# Building a minibinder against Toxin 1, a PIN domain from Planctomycetota

Target (Toxin 1, PIN domain): MILLDTNILLRYANTADPMFAVVDAAINALHNTGEQLSIVPQTIYEFWAVATRPVSANGLGLSVVECQTQVARIRRLCLFLNDLPTLFGEWESLVGTFQCHGRVAYDARLVAAMRTYGLTRILTFNTADFVRYPGLVVLDPASIIAPPSLGATP

Starting binder, 70 residues: MSEKVYKIYLDALERLEKHPNRNKIDEPVYLLEKYIKNHPTLTDKQKEELLEKLVEVADKVEKRFEEEEQ

Predicted starting complex, target first:
């Protein structure tokens, strides 16, 4: 099971994005291997905020109805993992352990949500944002669409 | 296998050419350059072709934006 970061959802929702070809191919490759994709409330809240922002302010310029349609599409593709009662405790532990300051605390909340479900794998274009968390497997869409390595046959 | 990946990046370059975003042109150019240069299974020829195309598309888009400013 792989968590999709918000920047994956934003590019997947925008077929005019140059990275759409890369993210679409990565999602299809993961689906064809039987991999379960997942999302959490935080990634949907962040997606909505950016998707409905004007294009002049580097948003997608979607109307509320258009954004509702995209969220419905995303929810058909992904398993929705709602926040668990243990989320705050996991977040509190992470921010203390990894000395999370400012906006990094929101990345820590995303990692906390993953920990409450025992998830270790995240797909993102912003791989540097997650390298501080040991045991996390940070996947770049470009690495997913690479052909299978020679000799990697199980 | 490398042919599938080559076509994916070619499609990304076509989207960049067709749908340029004045406010976000540098990010997709940076990502595509990084991904193509560092790709583990693209051939040197495929990398060279894609990187040449990236430069051509970036120049074309930039000229288009300059014309729109007039």
């Amino acid at each position: 099971m792989i968590l999709l970061d918000t920047n994956i959802l934003l590019r997947y929702a925008n077929t005019a994005d140059p990275m759409f070809a890369v993210v679409d191919a990565a999602i299809n490759a993961l689906h064809n291997t039987g991999e379960q994709l997942s999302i959490v409330p935080q990634t949907i809240y962040e997606f909505w905020a950016v998707a409905t922002r004007p294009v002049s302010a580097n948003g997608l310029g979607l109307s509320v109805v258009e954004c509702q349609t995209q969220v419905a599409r995303i929810r058909r593709l992904c398993l929705f993992l709602n926040d668990l009662p243990t989320l705050f405790g996991e977040w509190e532990s992470l921010v203390g352990t990894f000395q999370c300051h400012g906006r990094v605390a929101y990345d820590a909340r995303l990692v906390a949500a993953m920990r409450t479900y025992g998830l270790t794998r995240i797909l993102t274009f912003n791989t540097a944002d997650f390298v501080r968390y040991p045991g996390l497997v940070v996947l770049d869409p470009a690495s997913i669409i690479a052909p299978p390595s020679l000799g990697a046959t199980p | 296998m490398s042919e599938k990946v080559y076509k994916i990046y070619l499609d990304a370059l076509e989207r960049l050419e067709k749908h340029p975003n004045r406010n976000k042109i540098d990010e997709p150019v940076y990502l595509l350059e990084k991904y193509i240069k560092n790709h583990p299974t693209l051939t040197d020829k495929q990398k060279e072709e894609l990187l040449e195309k990236l430069v051509e598309v970036a120049d074309k888009v930039e000229k288009r934006f300059e014309e729109e400013e007039q």

PIN domains are best known as RNA-cutting enzymes, often the toxin half of a toxin-antitoxin pair. Everything below, structures and outcomes alike, is computed by a structure prediction model, and no experiment has checked any of it.

## The site

The binder uses two helices and the loops beside them. In the starting model, helix 1 of the binder lies against a target helix: Ile8 touches the target's Ala21, Val22, Ala25 and Ile145, while Tyr9 and Asp11 pack nearby. Further along, the binder's Arg15 hydrogen-bonds to the backbone of the target's Thr15, and Leu16 meets Pro18. From helix 2, the binder's Glu27 forms a salt bridge with the target's Arg11, Leu31 and Leu32 cover Met19, and Tyr35 reaches Phe125, Asp140 and Ala142. The binder loop after helix 2 runs past the target's Ala146 and Pro147.

Each variant below is compared with the parent sequence, meaning the best design so far.

## Tyr35 and the loop after helix 2

The first variant carries three swaps: V5I in helix 1, N23Q in the loop between the helices, and Y35M in helix 2. Together they are predicted to destabilize the complex, so the parent sequence stays as it is. Before the change, Tyr35 packs on the target's Phe125, Asp140 and Ala142 and hydrogen-bonds to Asp140, while Val5 and Asn23 make only marginal contacts. The model gives no reliable placement for the new side chains. Methionine can't replace tyrosine's hydroxyl, which may contribute, but the three swaps aren't separated.

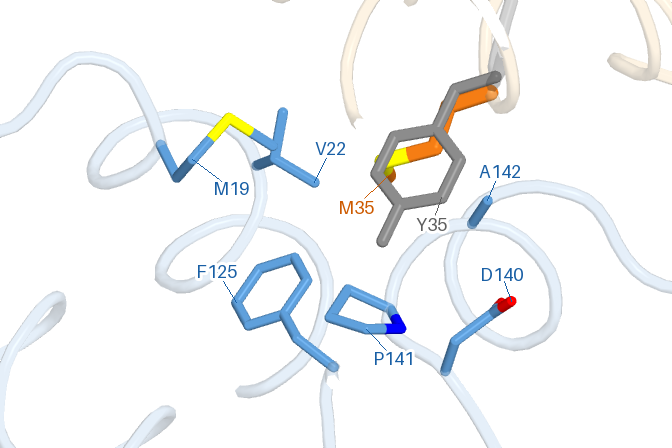
Close-up of Y35M, with the old side chain in gray, the new one in orange and the target's residues, including Phe125, Asp140 and Ala142, in blue. In every panel, a dashed line is a polar contact in that particular model; a bond that most other predictions lack is treated as absent in the text.

The next variant has one swap, T41G, in the loop after helix 2. It is predicted to stabilize the complex, and Gly41 joins the parent sequence. Thr41 packs on the target's Pro147; glycine, with no side chain, makes no steady contact. Meanwhile the binder's His39 gains a hydrogen bond to the backbone of Ala142 and packs on that residue. Perhaps the smaller residue lets the loop settle differently, though that is only an inference.

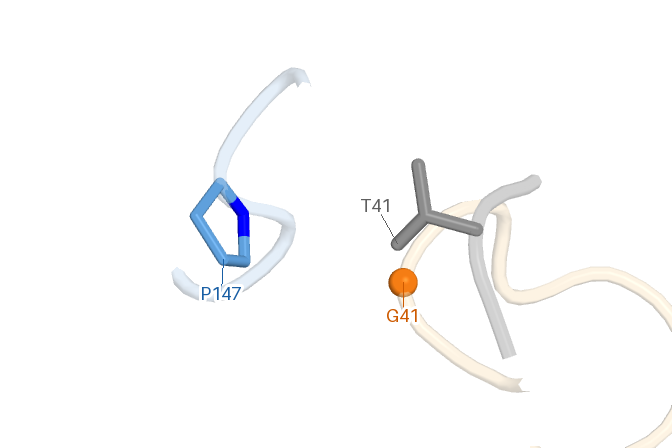
Close-up of T41G beside the target's Pro147.

## Helix 1 against the target's Ala21 to Ala25

I8F is a single swap in the middle of helix 1, and it is predicted to strongly destabilize the complex. The parent sequence keeps Ile8, which packs on the target's Ala21, Val22, Ala25 and Ile145. Phe8 has no dependable pose. Both residues are hydrophobic, so the likelier problem is the bulk of the aromatic ring among these neighbors.

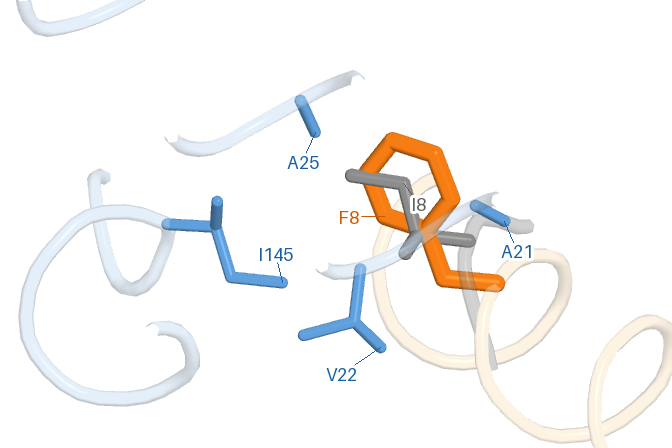
Close-up of I8F, with the target's Ala21, Val22, Ala25 and Ile145.

Another variant combines Y9M and R15W in helix 1 with N23Y in the loop between the helices. This set, too, is predicted to strongly destabilize the complex, and it is dropped. In the parent sequence, Tyr9 packs on the target's Val22, Arg15 hydrogen-bonds to the backbone of Thr15 and packs on Phe20, and Asn23 hydrogen-bonds to the backbone of Ser56. None of the replacements is placed with confidence. Tryptophan lacks arginine's charge and methionine can't hydrogen-bond as tyrosine can, but the blame can't be divided.

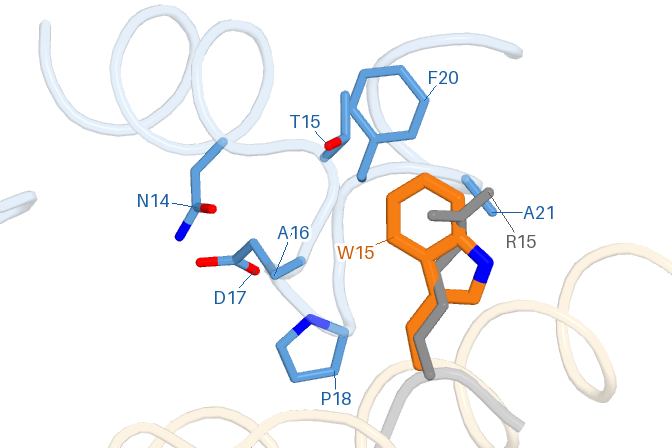
Close-up of R15W near the target's Thr15, Pro18 and Phe20.

## Position 39

H39Q changes one residue in the loop after helix 2. The variant is predicted to strongly stabilize the complex, and Gln39 is carried forward. His39 hydrogen-bonds to the backbone of the target's Ala142 and packs on Ala142, Ile145 and Ala146. Gln39, also polar, keeps the hydrogen bond and the first two packing contacts but lets go of Ala146. Elsewhere, Val5 now packs on Ile145, Ala12 and Leu32 pack on Pro18, and the binder's Glu27 loses its salt bridge with Arg11. These modest shifts don't fully explain so large a gain.

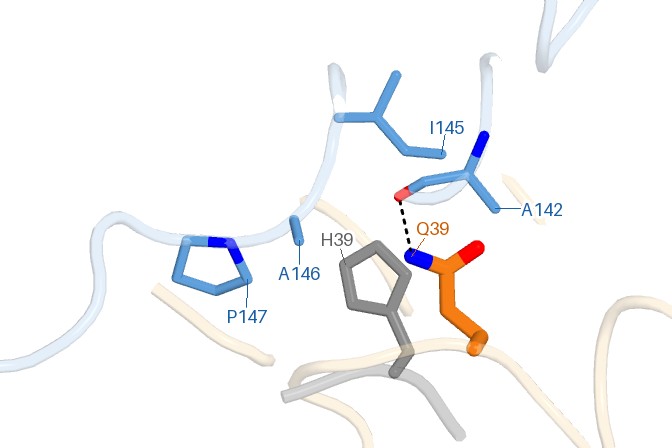
Close-up of H39Q, with the target's Ala142, Ile145, Ala146 and Pro147.

Q39L tests the same position with a greasy side chain of similar size. It is predicted to strongly destabilize the complex, so Gln39 stays. Leu39 still packs on the target's Ala142, but the hydrogen bond and the Ile145 contact are gone; leucine's side chain can't hydrogen-bond, which probably matters here. Val5 also loses Ile145 and Pro147, and Ala12 loses Pro18. Arg15 picks up packing on Asp17, and the Glu27 to Arg11 salt bridge returns, without rescuing the prediction.

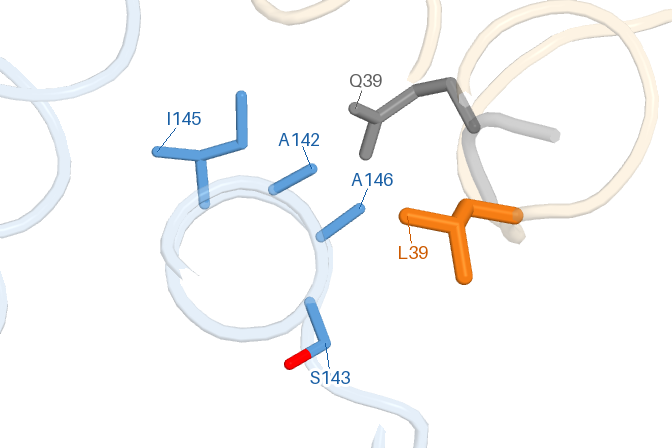
Close-up of Q39L, with the target's Ala142, Ile145 and Ala146.

## Both helices together: positions 12, 15 and 35

A12T in helix 1, K24E in the loop between the helices and Y35F in helix 2 arrive as one variant. It is predicted to destabilize the complex strongly, and the parent sequence is unchanged. Thr12 trades Ala12's contact with the target's Pro18 for one with Val22. Lys24 sits only marginally near Asn58, and Glu24 makes no steady contact. Tyr35 packs on Met19, Phe125 and Ala142; Phe35 keeps the last two, adds Val22 and Asp140, and leaves Met19. Tyr9 moves from Val22 to Ile145, Val5 leaves Pro147 and Leu32 leaves Pro18, while the Glu27 to Arg11 bridge forms again. Phenylalanine lacks tyrosine's hydroxyl, but nothing here shows which swap does the damage.

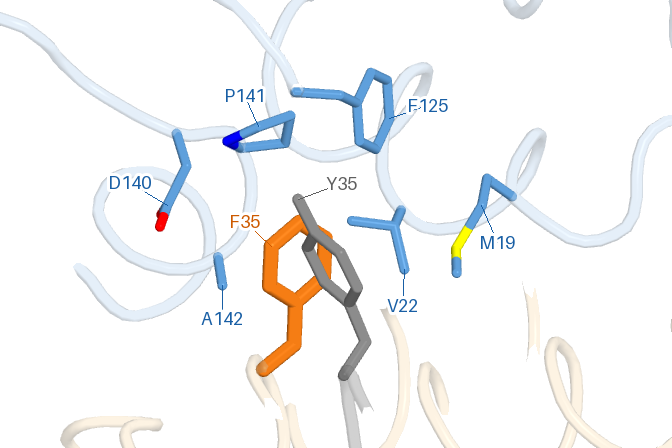
Close-up of Y35F, with the target's Met19, Val22, Phe125, Asp140 and Ala142.

Next come M1N at the start of the chain, R15I in helix 1 and Q39M in the loop after helix 2. The variant is predicted to destabilize the complex, and it isn't kept. Met1 packs on the target's Pro147, which Asn1 scarcely reaches. Arg15 gives up its hydrogen bond to the Thr15 backbone and its contact with Phe20, and Ile15 packs instead on Ala16, Asp17 and Pro18. Met39 holds Ala142 and Ile145 and adds Ala146, but loses the backbone hydrogen bond. Val5, Tyr9 and Asp11 each lose a contact, and Glu27 regains Arg11. A plausible reading is that extra hydrophobic packing doesn't repay two lost hydrogen bonds.

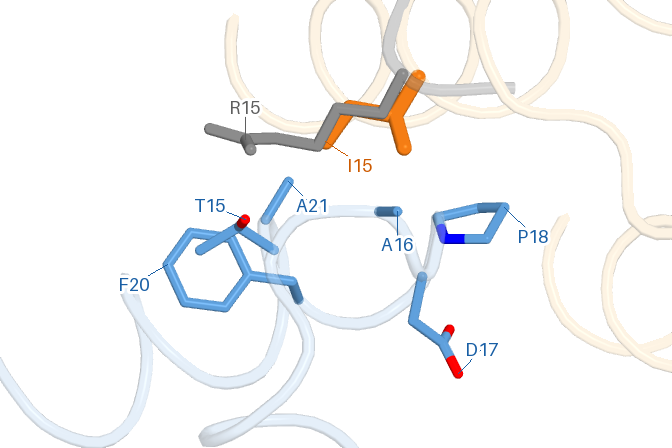
Close-up of R15I, with the target's Thr15, Ala16, Asp17, Pro18 and Phe20.

## Leu32 and the start of the chain

L32F is one swap in helix 2, and it is predicted to strongly destabilize the complex. Leu32 packs on the target's Pro18 and Met19, and the parent sequence keeps it. Phe32 gets no confident placement. As at position 8, the ring's extra bulk is a reasonable suspect, since the hydrophobic character is unchanged.

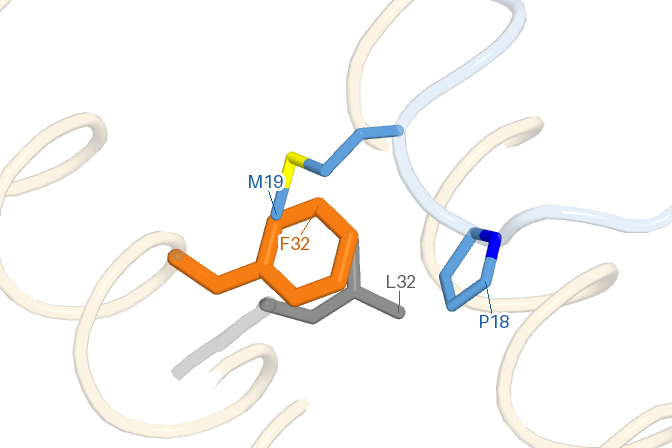
Close-up of L32F beside the target's Pro18 and Met19.

M1I, at the first residue, is predicted to destabilize the complex, and Met1 remains. Met1 packs on the target's Pro147, while Ile1 makes no steady contact, perhaps because its side chain is shorter. Val5 also loses Pro147, and Ala12 and Leu32 lose Pro18. The Glu27 to Arg11 salt bridge appears once more.

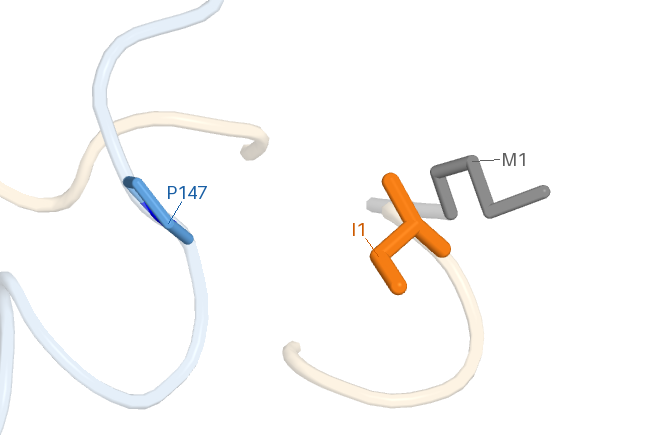
Close-up of M1I near the target's Pro147.

## Position 39 again, and Ala12

Q39D puts an acid in the loop after helix 2. The variant is predicted to strongly destabilize the complex, leaving Gln39 in place. Asp39 grazes the target's Ala146 and loses both the hydrogen bond to Ala142 and the packing on Ala142 and Ile145. Its side chain is shorter and negatively charged, either of which could be the problem. Val5 and Ala12 lose contacts too, and Glu27 again pairs with Arg11.

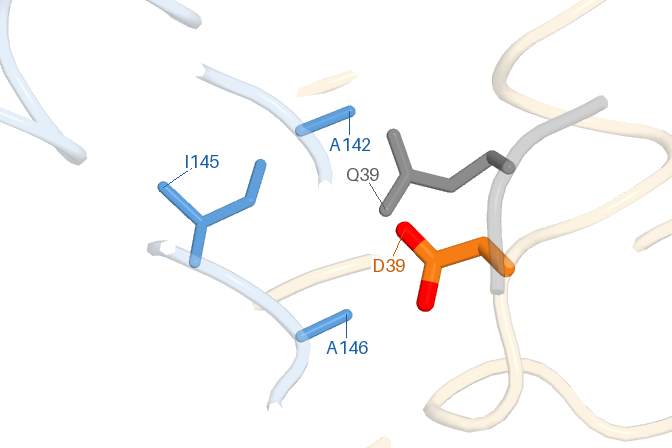
Close-up of Q39D, with the target's Ala142, Ile145 and Ala146.

A12M enlarges a small residue in helix 1. It is predicted to destabilize the complex, so Ala12 stays. Locally the swap looks generous: Ala12 packs only on the target's Pro18, whereas Met12 packs on Pro18, Met19 and Val22. Yet Val5 loses Ile145 and Pro147, and Tyr9 loses Val22, even as Arg15 gains Asp17 and Glu27 gains Arg11. The larger side chain may be displacing its neighbors' contacts.

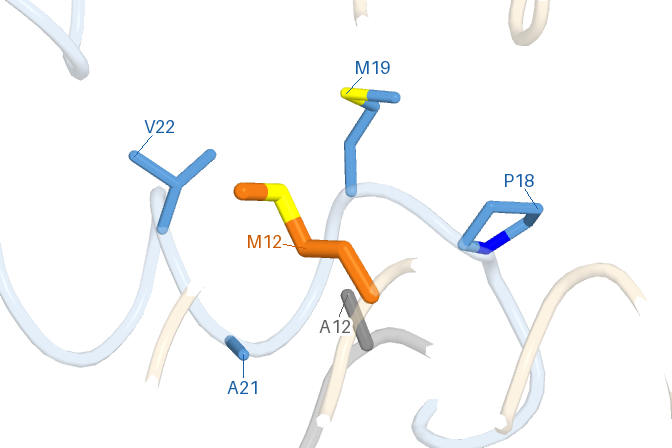
Close-up of A12M, with the target's Pro18, Met19 and Val22.

## Helix 2 and its neighboring loops

L31P in helix 2 and Q39F in the following loop make up one variant, predicted to strongly destabilize the complex. The parent sequence holds. Leu31 packs on the target's Met19, and Gln39 has its hydrogen bond and packing at Ala142 and Ile145; neither replacement is confidently placed. Proline tends to disrupt helices, which may be reason enough, so this says little about Phe39 by itself.

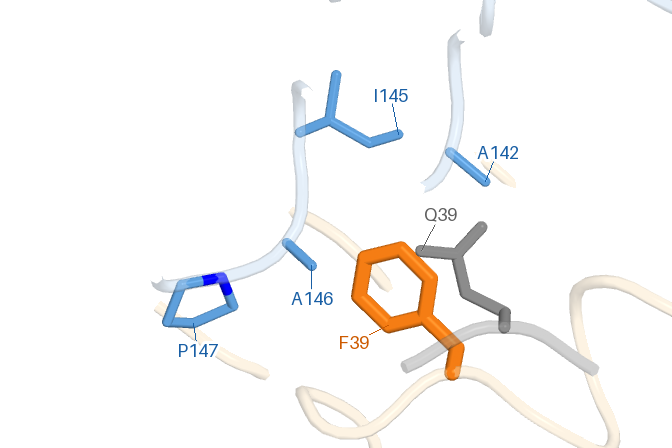
Close-up of Q39F, with the target's Ala142, Ile145, Ala146 and Pro147.

The following variant joins H19F at the end of helix 1, L31E in helix 2 and P40K in the loop after it. It is predicted to stabilize the complex, and all three swaps enter the parent sequence. His19 packs on the target's Ala16, and Phe19 on Pro18 instead. Glu31 keeps Leu31's contact with Met19 and adds a salt bridge with Arg11, though it also sits near the like-charged Asp17. Pro40 packs on Ala146, which Lys40 only skims, along with Pro147. Leu32 loses Pro18 and Met19. The new salt bridge is an attractive explanation, but no variant isolates it.

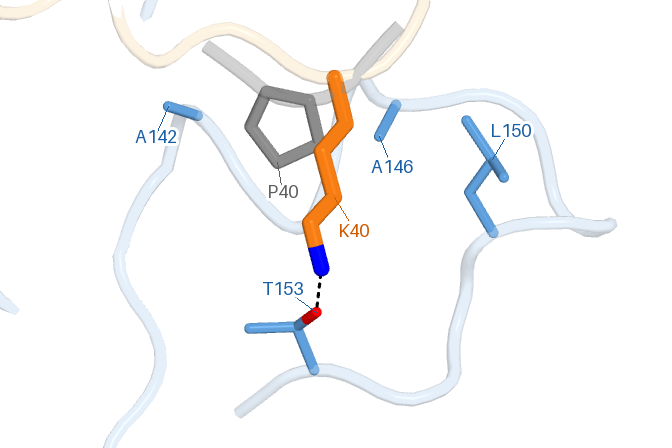
Close-up of P40K, with the target's Ala142, Ala146, Leu150 and Thr153.

## Anchors on both helices

I8Q in helix 1, Y35R in helix 2 and Q39Y in the loop form a variant predicted to strongly destabilize the complex. None is kept. Ile8 packs on the target's Ala21, Val22, Ala25 and Ile145; Tyr35 covers Met19, Phe125 and Ala142 and hydrogen-bonds to Asp140; Gln39 holds Ala142 and Ile145. The new residues have no trustworthy pose. Placing polar glutamine among hydrophobic neighbors is a likely cost, though the three effects can't be told apart.

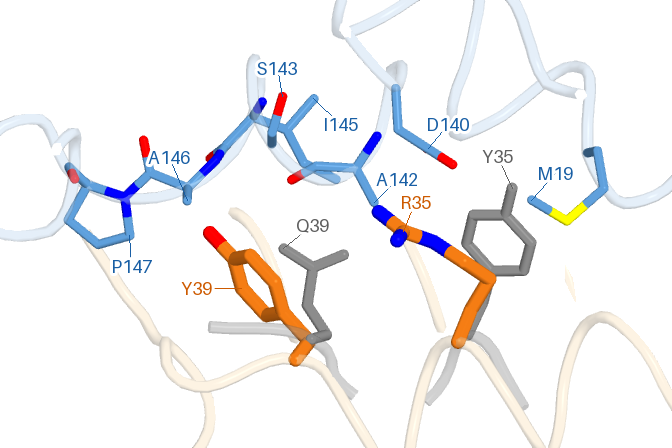
Close-up of Y35R and Q39Y, with the variant laid onto the earlier design's pose and the target's Met19, Asp140, Ala142 and Ile145 drawn.

V5S and A12W in helix 1 come with E31K in helix 2. The prediction is again a strongly destabilized complex, and the parent sequence stands. Val5 packs on the target's Ile145, Ala12 on Pro18, and Glu31 pairs with Arg11; the replacements have no clear placement. E31K would set a positive charge near Arg11, a probable penalty, but the other two swaps may matter as much.

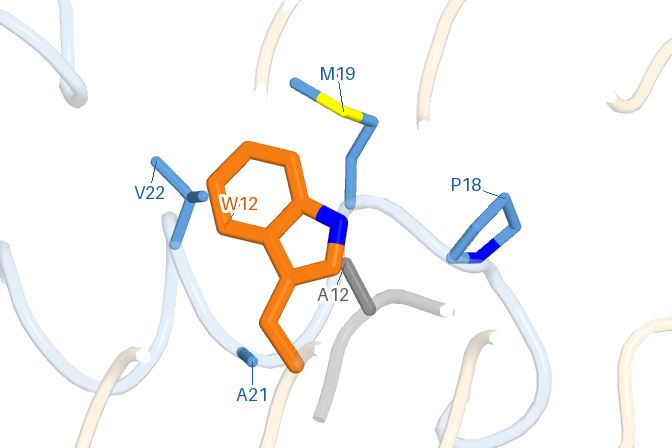
Close-up of A12W, with the target's Pro18, Met19, Ala21 and Val22.

I8V in helix 1 and P28R in helix 2 are made together, and the variant is predicted to stabilize the complex. Both swaps are carried forward. Val8 keeps the target's Ala21, Val22 and Ala25 but gives up Ile145. Pro28 has no steady contact, whereas Arg28 forms a salt bridge with Asp17 and packs on Asp17 and Pro18, despite lying near the like-charged Arg11. Phe19 also gains Ala16 and Asp17. The opposite charges of Arg28 and Asp17 probably help, though I8V hasn't been tested alone.

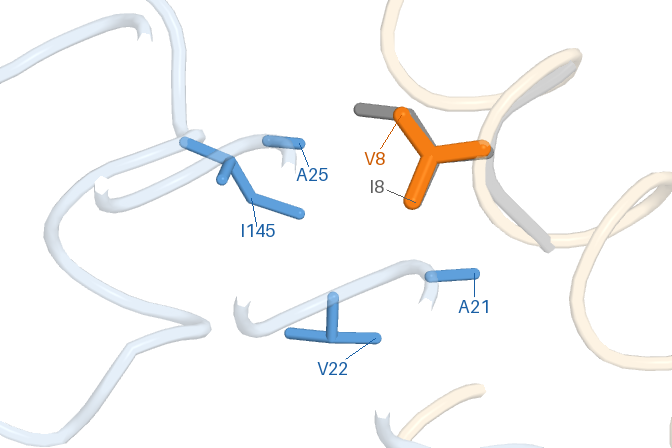
Close-up of I8V, with the target's Ala21, Val22, Ala25 and Ile145.

V5M in helix 1 and Q39Y in the loop make another pair, predicted to strongly destabilize the complex, so neither is adopted. Met5 still packs on the target's Ile145, as Val5 does. Tyr39 leaves Ala142, hydrogen-bonds to the backbone of Ile145 instead, and packs on Ile145, Ala146 and Pro147. Leu32 gains Met19 and Tyr35 gains Val22, while Ala12 loses Pro18 and Pro20 loses Ala16. The contacts don't account for so large a drop.

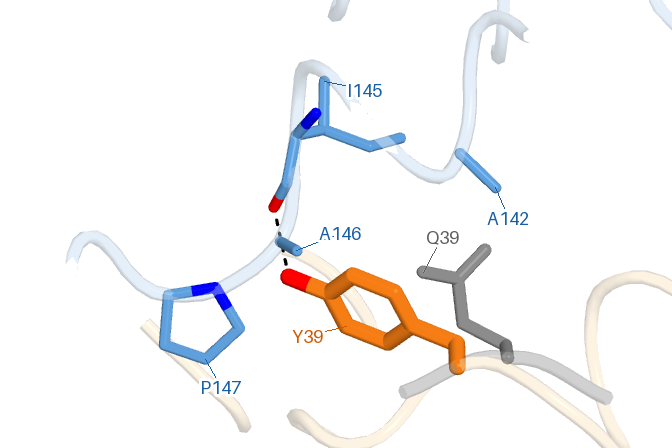
Close-up of Q39Y, with the target's Ala142, Ile145, Ala146 and Pro147.

## The resulting design

The best design overall is the parent sequence that entered that last comparison. It carries I8V, H19F, P28R, L31E, H39Q, P40K and T41G, and is predicted to be strongly stabilized relative to the start.

Final binder: MSEKVYKVYLDALERLEKFPNRNKIDERVYELEKYIKNQKGLTDKQKEELLEKLVEVADKVEKRFEEEEQ

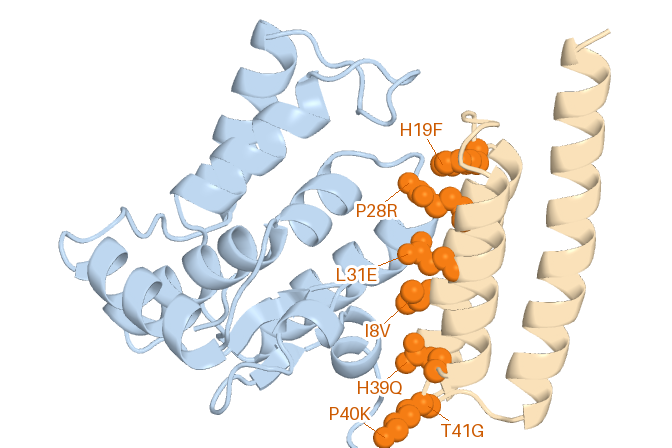
The whole final complex, with the target in pale blue, the binder in pale orange and the side chains that differ from the start as orange spheres.

## What this target wants from a binder

Against the target's Ala21, Val22 and Ala25, the predictions favor a compact aliphatic residue at binder position 8. Isoleucine and valine both serve; phenylalanine alone is strongly disfavored. Position 12 favors alanine, since methionine alone costs stability and the variants with threonine or tryptophan also fail. Leucine at 32 is preferred to phenylalanine, and methionine at 1 to isoleucine.

Position 39 favors glutamine, which hydrogen-bonds to the backbone of the target's Ala142. Leucine and aspartate each fail alone; methionine, phenylalanine and tyrosine fail only in company, so their cases are less certain. Tyrosine at 35 and arginine at 15 look worth keeping on similar terms, because every variant that replaces them does worse, always alongside other swaps.

Charge should be matched to the target: an acid at 31 facing Arg11, and a base at 28 facing Asp17. Both come from favorable combinations, so their separate worth is unproven. The Glu27 to Arg11 bridge is a caution, since it reappears in many losing variants and doesn't secure a good prediction by itself. Glycine at 41 is favored on its own evidence.

What to avoid, as far as these predictions go, is added bulk along helix 1, proline within helix 2, and judging a swap by its new contacts alone: Met12 gains neighbors, and the complex is still predicted to be less stable.